# Shaping an antibody against a helical toxin surface

The starting design is an antibody Fv whose loops lie across a mostly helical face of a toxin from Verrucomicrobiota. The structures and binding outcomes here all come from computational prediction, not experiment.

Target, possibly one domain of the toxin: MARVVYSNAAKTDLVEIWDYISADSQRQADRLLEKFRAKLEHLAKWNTLGRPRPEFGKDCRSYPFGKYCFFFRPVDDGIEVIRVIHSARDLDQIDFPE

Starting design: VH: QVQLVQSGAEVKKPGASVKVSCKASGYTSTYFLVNWVRQAPGQGLEWIGVILTVLDITWLDQKFKDRVTITVDKSTSTAYMELSSLRSEDTAVYYCARKGPTTYYLLYWGQGTLVTVSS VL: EIVLTQSPATLSLSPGERATLSCRASESLDDDGYTYLNWFQQKPGQPPKLLIHAASNLASGVPSRFSGSGSGTDFTLTISSLEPEDFAVYFCQQSKKLPYTFGGGTKVEIK

Modelled complex:
């Protein structure tokens, strides 16, 4: 199975997304992140998908998913998820780790 | 009603490791977010980290990053926190805690596990 | 990381007196109509017990003599008339940003 790894920034993003949604419904938070996992696994298998975003780092790509956008880069056997960002946020104010 | 039951007190020497367990009982889903917190004697509360089981990811406070491992056994609904390279200042009561289903606060707490590190 | 500063460190009072405990955050704990500030009570040998969530909402089973107020960065826990069981340590805690953090605590002790 293709590998999905998370930067510390992406882990923070995901915990905060889960926390935010789980205040309304823990079941909805779990279901959303299950959908995230399924999509990220697909991107790990086909790690040339998404739009190139070199302005955010070497080999960085973006892929929209619902109200969110995944930022990732190819690695051996998969992807590294760099950030998971709500589509309403201003990307100029967001730090992308190397 | 959710209850969190932790493993018993431990006495360790400097340089050893300790693994504290936290078993959830009651109406527990297979996915949960478990927080770990510690309290040195006579001191305040210190948040250690959290595991998000739906993605199998762990977020640790930077001061613990190199020494703490948090894991979950989903089949037993048991979370584990392992602290390595123990020092005397790691002597503390270690708690697991969990949010309520629709809350932004730690509602359910384990009873605490005293870890004593002495020569 | 968000720093929570509690004052005073110790509050020496008699039963029946009013206790006022302060918590100040290094940045606002408000976001999208919710305030991410909680208050906990801790007695010796026990885990923390939730008293107040969202700055002002009493947790289930907490006596009405406890109240919380504040928003943004300044928060207050008030005990209107101290009972013998209220002599304990009180912590504020924020759950807005990782890492979650606690204040240093206020010990309410019998005078």
């Amino acid at each position: 199975m293709a590998r999905v790894v998370y930067s510390n920034a992406a882990k923070t993003d995901l915990v905060e997304i889960w926390d935010y949604i789980s205040a309304d419904s823990q079941r909805q938070a779990d279901r959303l992140l299950e959908k995230f996992r399924a999509k990220l696994e697909h991107l790990a298998k086909w790690n040339t998908l998404g739009r190139p975003r070199p302005e955010f780092g070497k080999d960085c790509r973006s892929y929209p998913f619902g109200k969110y956008c995944f930022f990732f880069r190819p690695v051996d056997d998969g992807i590294e998820v760099i950030r998971v960002i709500h589509s309403a946020r201003d990307l100029d104010q967001i730090d992308f780790p190397e | 009603q959710v209850q969190l039951v932790q493993s018993g007190a431990e006495v360790k020497k400097p340089g050893a490791s300790v693994k504290v367990s936290c078993k959830a009982s009651g109406y527990t889903s297979t996915y949960f977010l478990v927080n770990w917190v510690r309290q040195a004697p006579g001191q305040g509360l210190e948040w250690i980290g959290v595991i998000l089981t739906v993605l199998d990811i762990t977020w640790l406070d930077q001061k613990f990053k190199d020494r703490v491992t948090i894991t979950v056994d989903k089949s037993t609904s048991t979370a584990y926190m392992e602290l390595s390279s123990l020092r005397s200042e790691d002597t503390a009561v270690y708690y697991c805690a969990r949010k309520g289903p629709t809350t932004y606060y730690l509602l359910y707490w384990g009873q605490g596990t005293l870890v004593t590190v002495s020569s | 990381e968000i720093v929570l500063t509690q004052s005073p460190a110790t509050l020496s009072l008699s039963p029946g007196e009013r206790a006022t405990l302060s918590c100040r955050a290094s940045e606002s704990l408000d976001d999208d109509g919710y305030t991410y500030l909680n208050w906990f009570q801790q007695k010796p040998g026990q885990p923390p017990k939730l008293l107040i969530h969202a700055a002002s909402n009493l947790a289930s089973g907490v006596p009405s003599r406890f109240s919380g107020s504040g928003s943004g960065t300044d928060f207050t826990l008030t005990i209107s008339s101290l009972e013998p069981e209220d002599f304990a340590v009180y912590f504020c805690q924020q759950s807005k940003k990782l890492p979650y953090t606690f204040g240093g605590g206020t010990k309410v002790e019998i005078k």

Each chain is numbered sequentially. Antibody residues carry VH or VL, and residues without a chain label are the toxin's.

CDR-H2 covers Leu14, Val15, Trp18 and Leu33. CDR-H1 meets Asp30 and Glu34, while CDR-H3 and the VL loops sit around Asp19, Tyr20 and Ala23. Each design is compared with the parent, the best so far.

## CDR-H1 and the surrounding loops

Problem: VH Tyr31 rests against Asp30 and Glu34, hydrogen bonding to the latter. VH Tyr104 lies on Tyr20 and Ala23 and bonds to the Tyr20 backbone. What do VH Y31K and Y104M do?

Solution: The design ranks level with the parent. VH Lys31 forms a salt bridge with Glu34, and VH Met104 keeps the packing without the hydrogen bond. Neither ring seems essential.

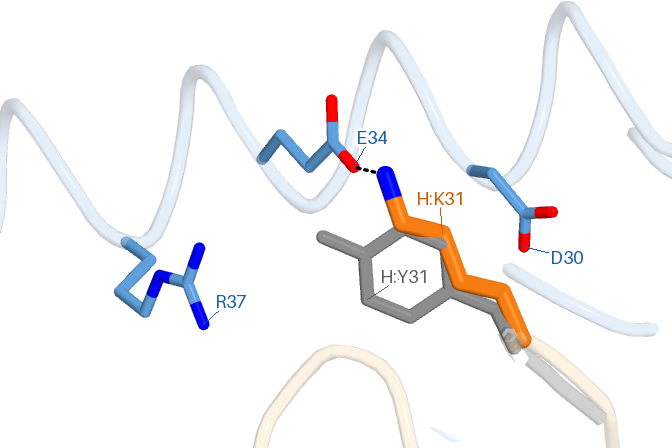
VH Y31K beside Asp30, Glu34 and Arg37, with the old side chain gray, the new one orange and target residues blue. Only one of the repeated predictions is pictured each time, with dashes for its possible hydrogen bonds; the description keeps to bonds found in a majority of the models.

Problem: VH Ser29 grazes Gln26, and VL Leu98 sits against Thr12 and Val15. How do VH S29Q and VL L98K fare?

Solution: They rank far worse, with no reliable pose. A charge against Val15 is a plausible cause, though this pair cannot separate the replacements.

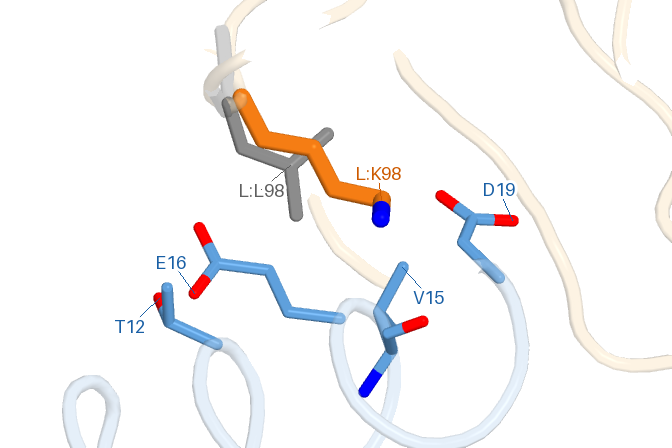
VL L98K, laid onto the parent's pose, with Thr12, Val15, Glu16 and Asp19.

Problem: VH Tyr31 contacts Asp30 and Glu34, VH Thr103 brushes Ala23, and VL Asp32 hydrogen bonds to Tyr20. What follows from VH Y31H, VH T103P and VL D32V?

Solution: The ranking hardly moves. VH His31 keeps only Asp30, VL Val32 has no lasting contact, and hydrogen bonds from VH Tyr104 and VL Tyr100 disappear. VH Pro103 settles against Asp19 and Ala23, perhaps compensating.

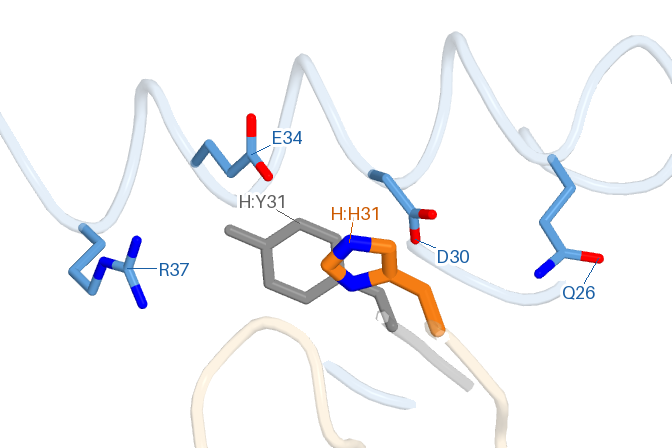
VH Y31H with Gln26, Asp30, Glu34 and Arg37.

## CDR-H2 and the hydrophobic patch

Problem: VH Val50 just reaches Val15, VH Leu55 covers Leu14, Leu33 and Arg37, and VL Leu98 touches Thr12 and Val15. What about VH V50E, VH L55I and VL L98E?

Solution: This design ranks far worse and binds in a different predicted pose. Both glutamates pair with Lys11, while VH Ile55 retains only Leu33. The salt bridges apparently cannot repay the lost nonpolar packing.

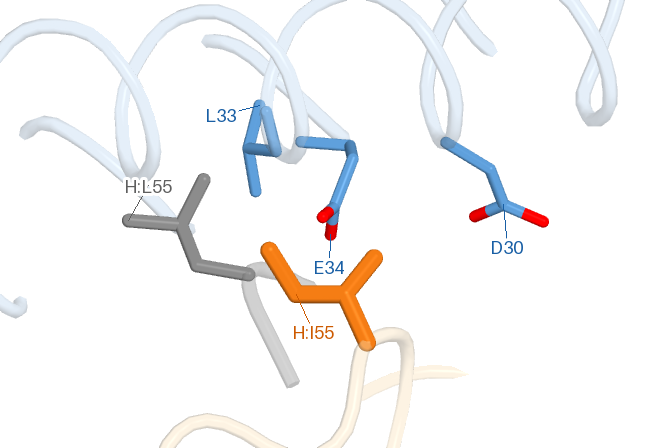
VH L55I with Asp30, Leu33 and Glu34, the parent laid onto the new pose.

Problem: VH Leu52 nestles among Leu14, Val15, Trp18 and Leu33. What does VH L52D do?

Solution: It is expected to hurt badly, and no convincing pose emerges. Aspartate would shed water to enter this greasy patch with no positive partner, a likely reason.

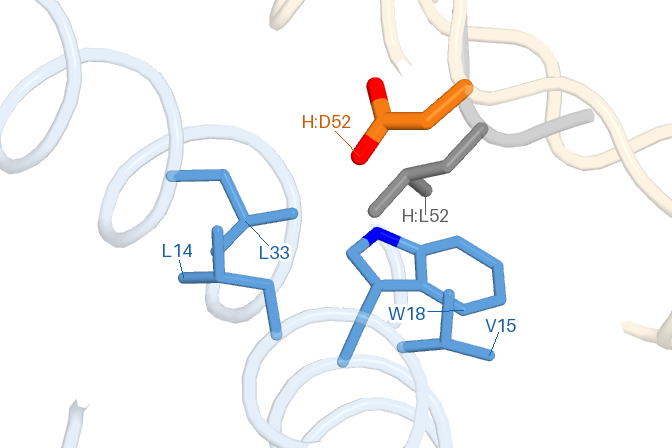
VH L52D with Leu14, Val15, Trp18 and Leu33.

## CDR-H3 and its neighbors

Problem: VH Gly100 makes only glancing contact with Gln26. How does VH G100Q compare?

Solution: It ranks worse. VH Gln100 merely skims Asp19. VH Val54 and VH Thr102 gain contacts, but VH Tyr31 loses packing on Glu34, VH Ile57 leaves Leu14, and VH Trp59 loses its bond to Thr12. Adding a side chain may disturb how the loops sit.

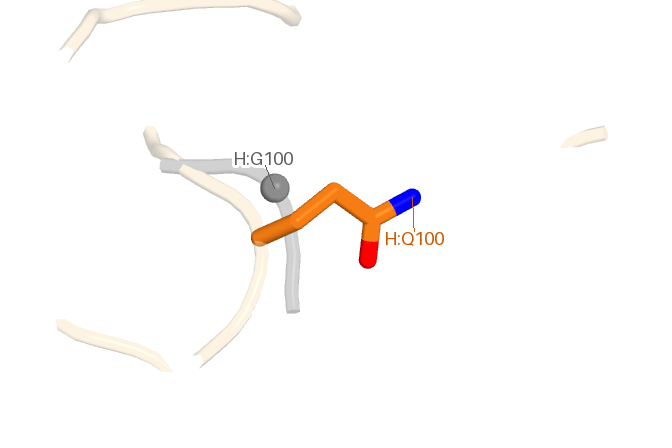
VH G100Q, with the parent laid onto the new pose and no target residue close enough to draw.

Problem: VH Tyr104 touches Tyr20 and Ala23 and bonds to the Tyr20 backbone. What happens when VH Y104F removes its hydroxyl?

Solution: The outcome is about the same. VH Phe104 lies against Asp19, Tyr20 and Ala23, suggesting the hydrogen bond is dispensable.

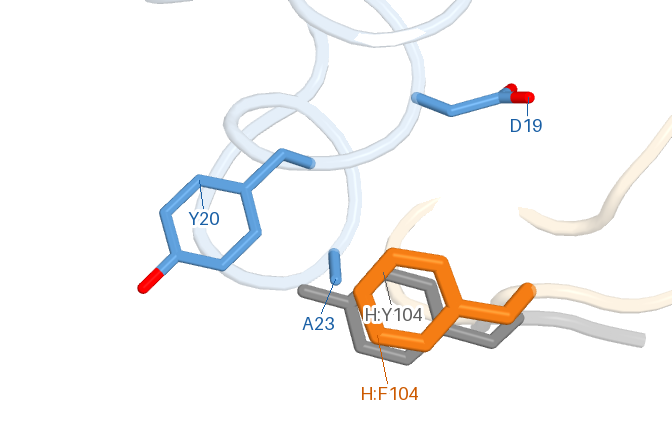
VH Y104F with Asp19, Tyr20 and Ala23.

Problem: VH Val54 packs against Leu33 and Glu34, with a backbone bond to Arg37. VH Thr102 lightly touches Ser22, Ala23 and Asp24. What comes of VH V54I and T102N?

Solution: The pair ranks better and becomes the parent. VH Ile54 adds Asp30, though its Arg37 bond is absent. VH Asn102 bonds backbone to backbone with Ser22, rests on Asp24, and hydrogen bonds to the backbones of Ser25 and Gln26. The VH Tyr31 backbone also bonds to Gln26. An amide plausibly suits this turn between helices, but the replacements share the credit here.

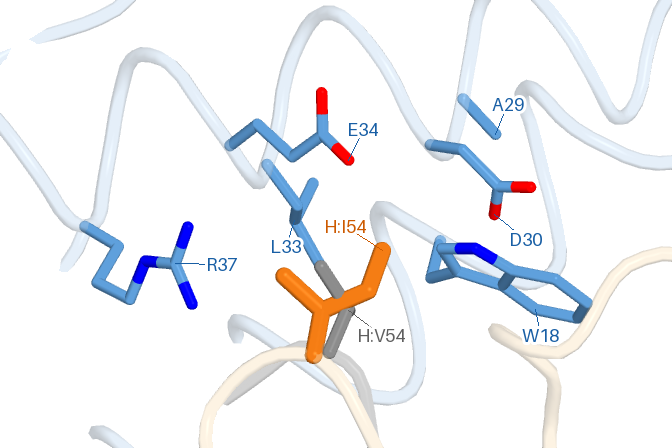
VH V54I with Trp18, Asp30, Leu33, Glu34 and Arg37.

## Around Trp18 and Leu33

Problem: VH Leu52 fills the hydrophobic patch, and VH Asn102 holds the turn from Ser22 to Gln26. Where do VH L52R and N102T lead?

Solution: To a far worse ranking and no dependable pose. Threonine at VH 102 was workable earlier, so the bulky, charged VH Arg52 is the likelier culprit.

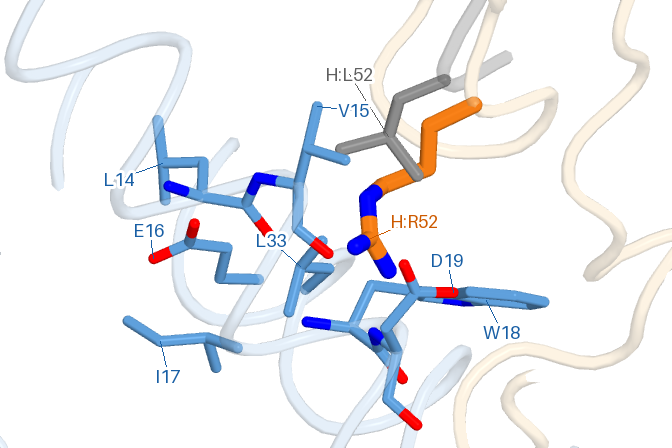
VH L52R, laid onto the parent's pose, with Leu14, Val15, Trp18, Asp19 and Leu33.

Problem: VH Leu33 contacts Val15 and Trp18, VH Ile54 spans Asp30, Leu33 and Glu34, and VL Leu98 meets Thr12 and Val15. How do VH L33F, VH I54L and VL L98G perform?

Solution: Together they are expected to hurt greatly, and the pose is uncertain. Phenylalanine may crowd Trp18 while glycine leaves a gap over Val15, but no single cause is established.

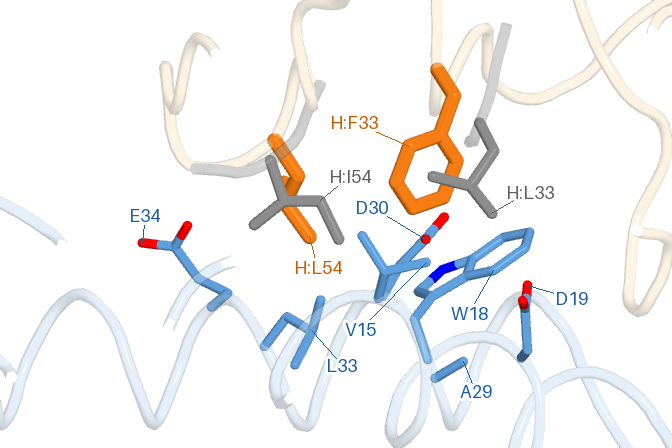
VH I54L and L33F with Val15, Trp18, Asp30, Leu33 and Glu34.

Problem: VH Leu52 touches Leu14, Val15, Trp18 and Leu33, beside VH Ile54 on Asp30, Leu33 and Glu34. What do the nonpolar replacements VH L52F and I54L bring?

Solution: The design ranks far worse. The pose shifts, VH Phe52 keeps only Val15 and Trp18, and VH Leu54 keeps only Leu33. VH Leu33 and VH Leu55 also lose packing. Shape seems to matter along with hydrophobicity.

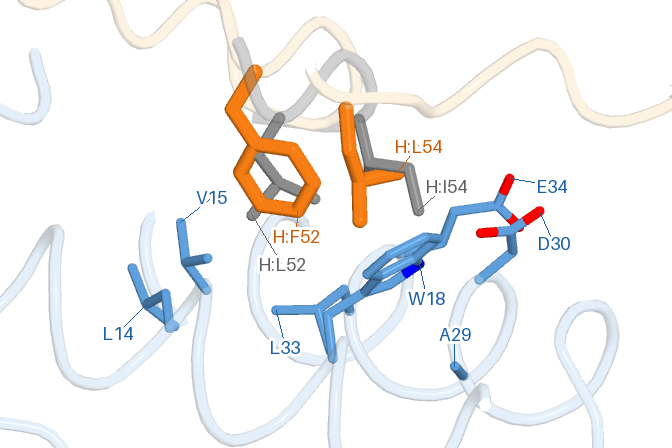
VH I54L and L52F with Leu14, Val15, Trp18, Leu33 and Glu34.

## The acidic rim and nearby contacts

Problem: VH Tyr104 still lies on Tyr20 and Ala23. What is the effect of VH Y104R?

Solution: It is expected to help, and this design becomes the parent. VH Arg104 keeps Ala23 and forms a salt bridge with Asp24, although VH Asn102 loses its Ser22 bond. Since methionine and phenylalanine brought no gain, positive charge probably makes the difference.

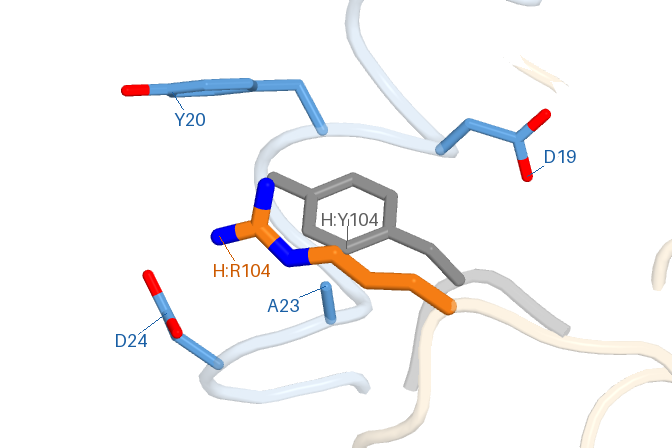
VH Y104R with Asp19, Tyr20, Ala23 and Asp24.

Problem: VH Ser29 now hydrogen bonds to Gln26, and VH Ile54 touches Asp30, Leu33, Glu34 and Arg37. What changes with VH S29D and I54V?

Solution: Little changes in the ranking. VH Asp29 preserves the Gln26 bond, and VH Val54 gives up only Asp30, so both seem adequate substitutes.

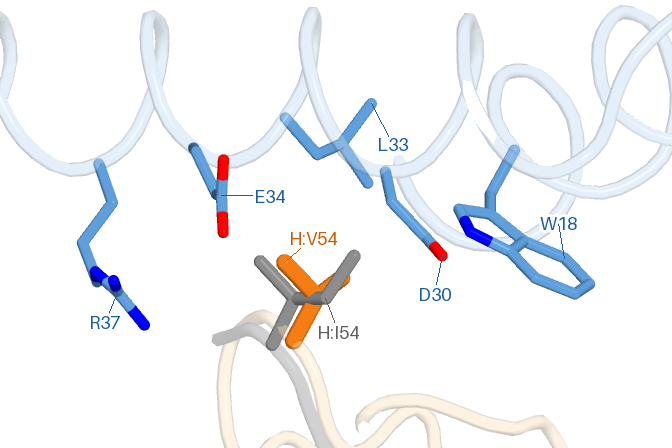
VH I54V with Trp18, Asp30, Leu33, Glu34 and Arg37.

Problem: VH Leu33 rests on Val15 and Trp18, VH Val34 has no consistent target contact, and VL Tyr100 hydrogen bonds to Asp19. How do VH L33T, VH V34S and VL Y100R rank?

Solution: Better, and all three carry forward. VL Arg100 forms salt bridges with Glu16 and Asp19, while VH Lys99 releases Asp19. VH Thr33 keeps Trp18, VH Ser34 stays off the target, and VH Asn102 regains Ser22. Charge matching is an appealing explanation, but the arginine is not tested alone.

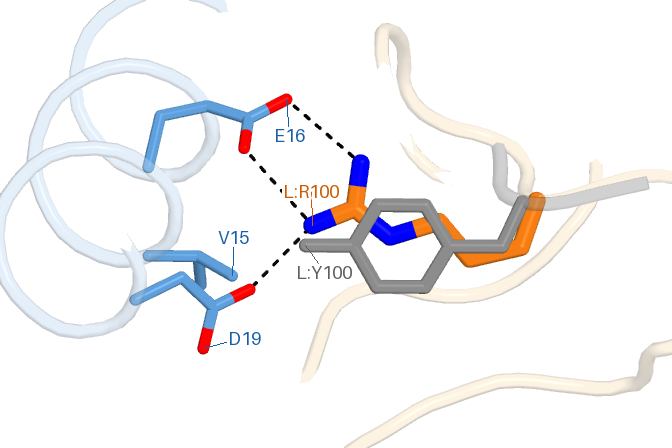
VL Y100R with Val15, Glu16 and Asp19.

Problem: VH Ile54 packs against Asp30, Leu33 and Glu34, its backbone bonded to Arg37. What does VH I54V do by itself?

Solution: It ties with the parent, despite losing Asp30, the VH Leu52 contact with Leu33, and the VL Arg100 bridge to Glu16. This suggests that VH Asn102 supplied most of the earlier paired gain.

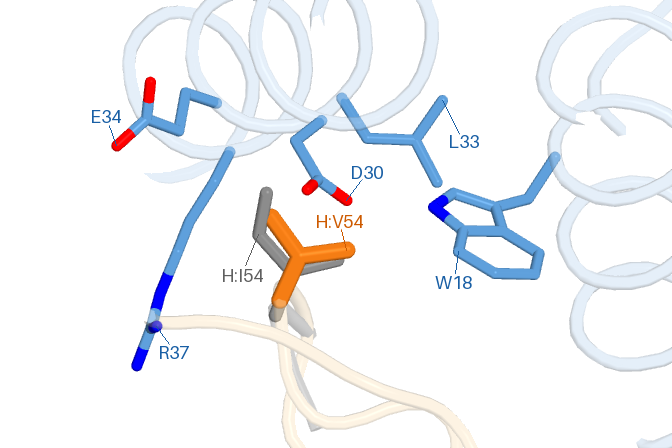
VH I54V beside Trp18, Asp30, Leu33, Glu34 and Arg37.

## The VL loops

Problem: VL Tyr36 only brushes Tyr20. How does VL Y36D fare?

Solution: No clear difference appears. VL Asp36 makes no stable contact, so the position is probably peripheral. The VL Leu98 backbone gains a bond to Glu16, while VH Leu52 loses Leu33 and VL Arg100 loses Glu16.

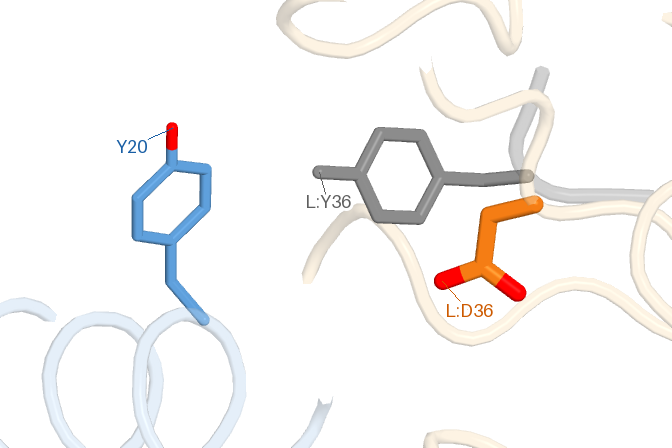
VL Y36D with Tyr20.

Problem: VL Leu98 covers Thr12 and Val15. What does VL L98K do alone?

Solution: It ranks far worse. VL Lys98 keeps Val15 and gains a salt bridge with Asp19, but leaves Thr12, and VL Arg100 loses Glu16. That last loss was tolerated before, so leucine's nonpolar fit is probably what matters, consistent with the glutamate and glycine designs.

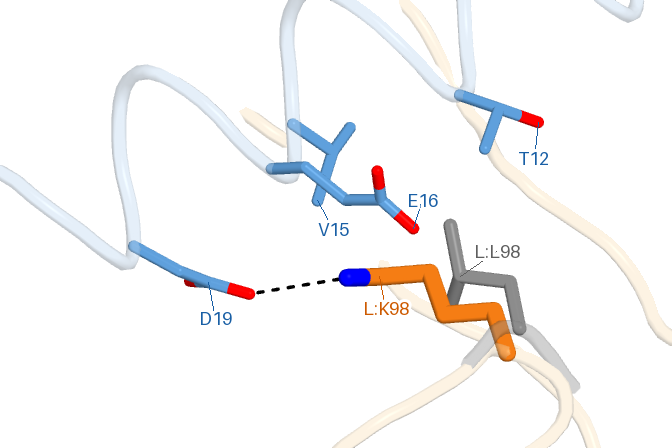
VL L98K with Thr12, Val15, Glu16 and Asp19.

## The whole interface

The best design carries VH L33T, V34S, V54I, T102N and Y104R, plus VL Y100R. It ranks far better than the start, with a confidently predicted interface.

Final design: VH: QVQLVQSGAEVKKPGASVKVSCKASGYTSTYFTSNWVRQAPGQGLEWIGVILTILDITWLDQKFKDRVTITVDKSTSTAYMELSSLRSEDTAVYYCARKGPNTRYLLYWGQGTLVTVSS VL: EIVLTQSPATLSLSPGERATLSCRASESLDDDGYTYLNWFQQKPGQPPKLLIHAASNLASGVPSRFSGSGSGTDFTLTISSLEPEDFAVYFCQQSKKLPRTFGGGTKVEIK

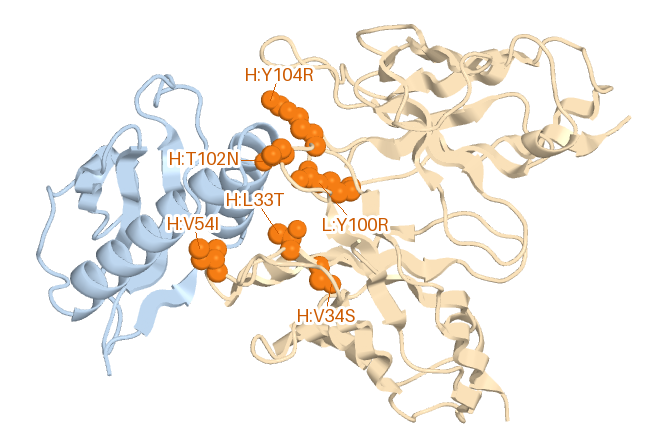
The final complex, target pale blue and binder pale orange, with side chains that differ from the start as orange spheres.

The predictions favor a closely fitted nonpolar center: leucine at VH 52 against Val15, Trp18 and Leu33, leucine at VL 98 over Thr12 and Val15, and isoleucine or valine at VH 54. VH Leu55, VH Ile57 and VH Trp59 extend that cover toward Lys11, though none is tested alone.

Around it, they favor asparagine at VH 102 for the turn, glycine at VH 100, and arginine at VH 104 and VL 100 near the acidic residues. VL Arg100 pairs with Glu16 and Asp19, whereas the VH Arg104 bridge to Asp24 is absent from the final model and is less certain. VH 31, VL 32 and VL 36 appear tolerant.

The predictions argue against charge at VH 52 or VL 98, even where a salt bridge can form, and against combinations that put bulky rings at VH 33 or VH 52.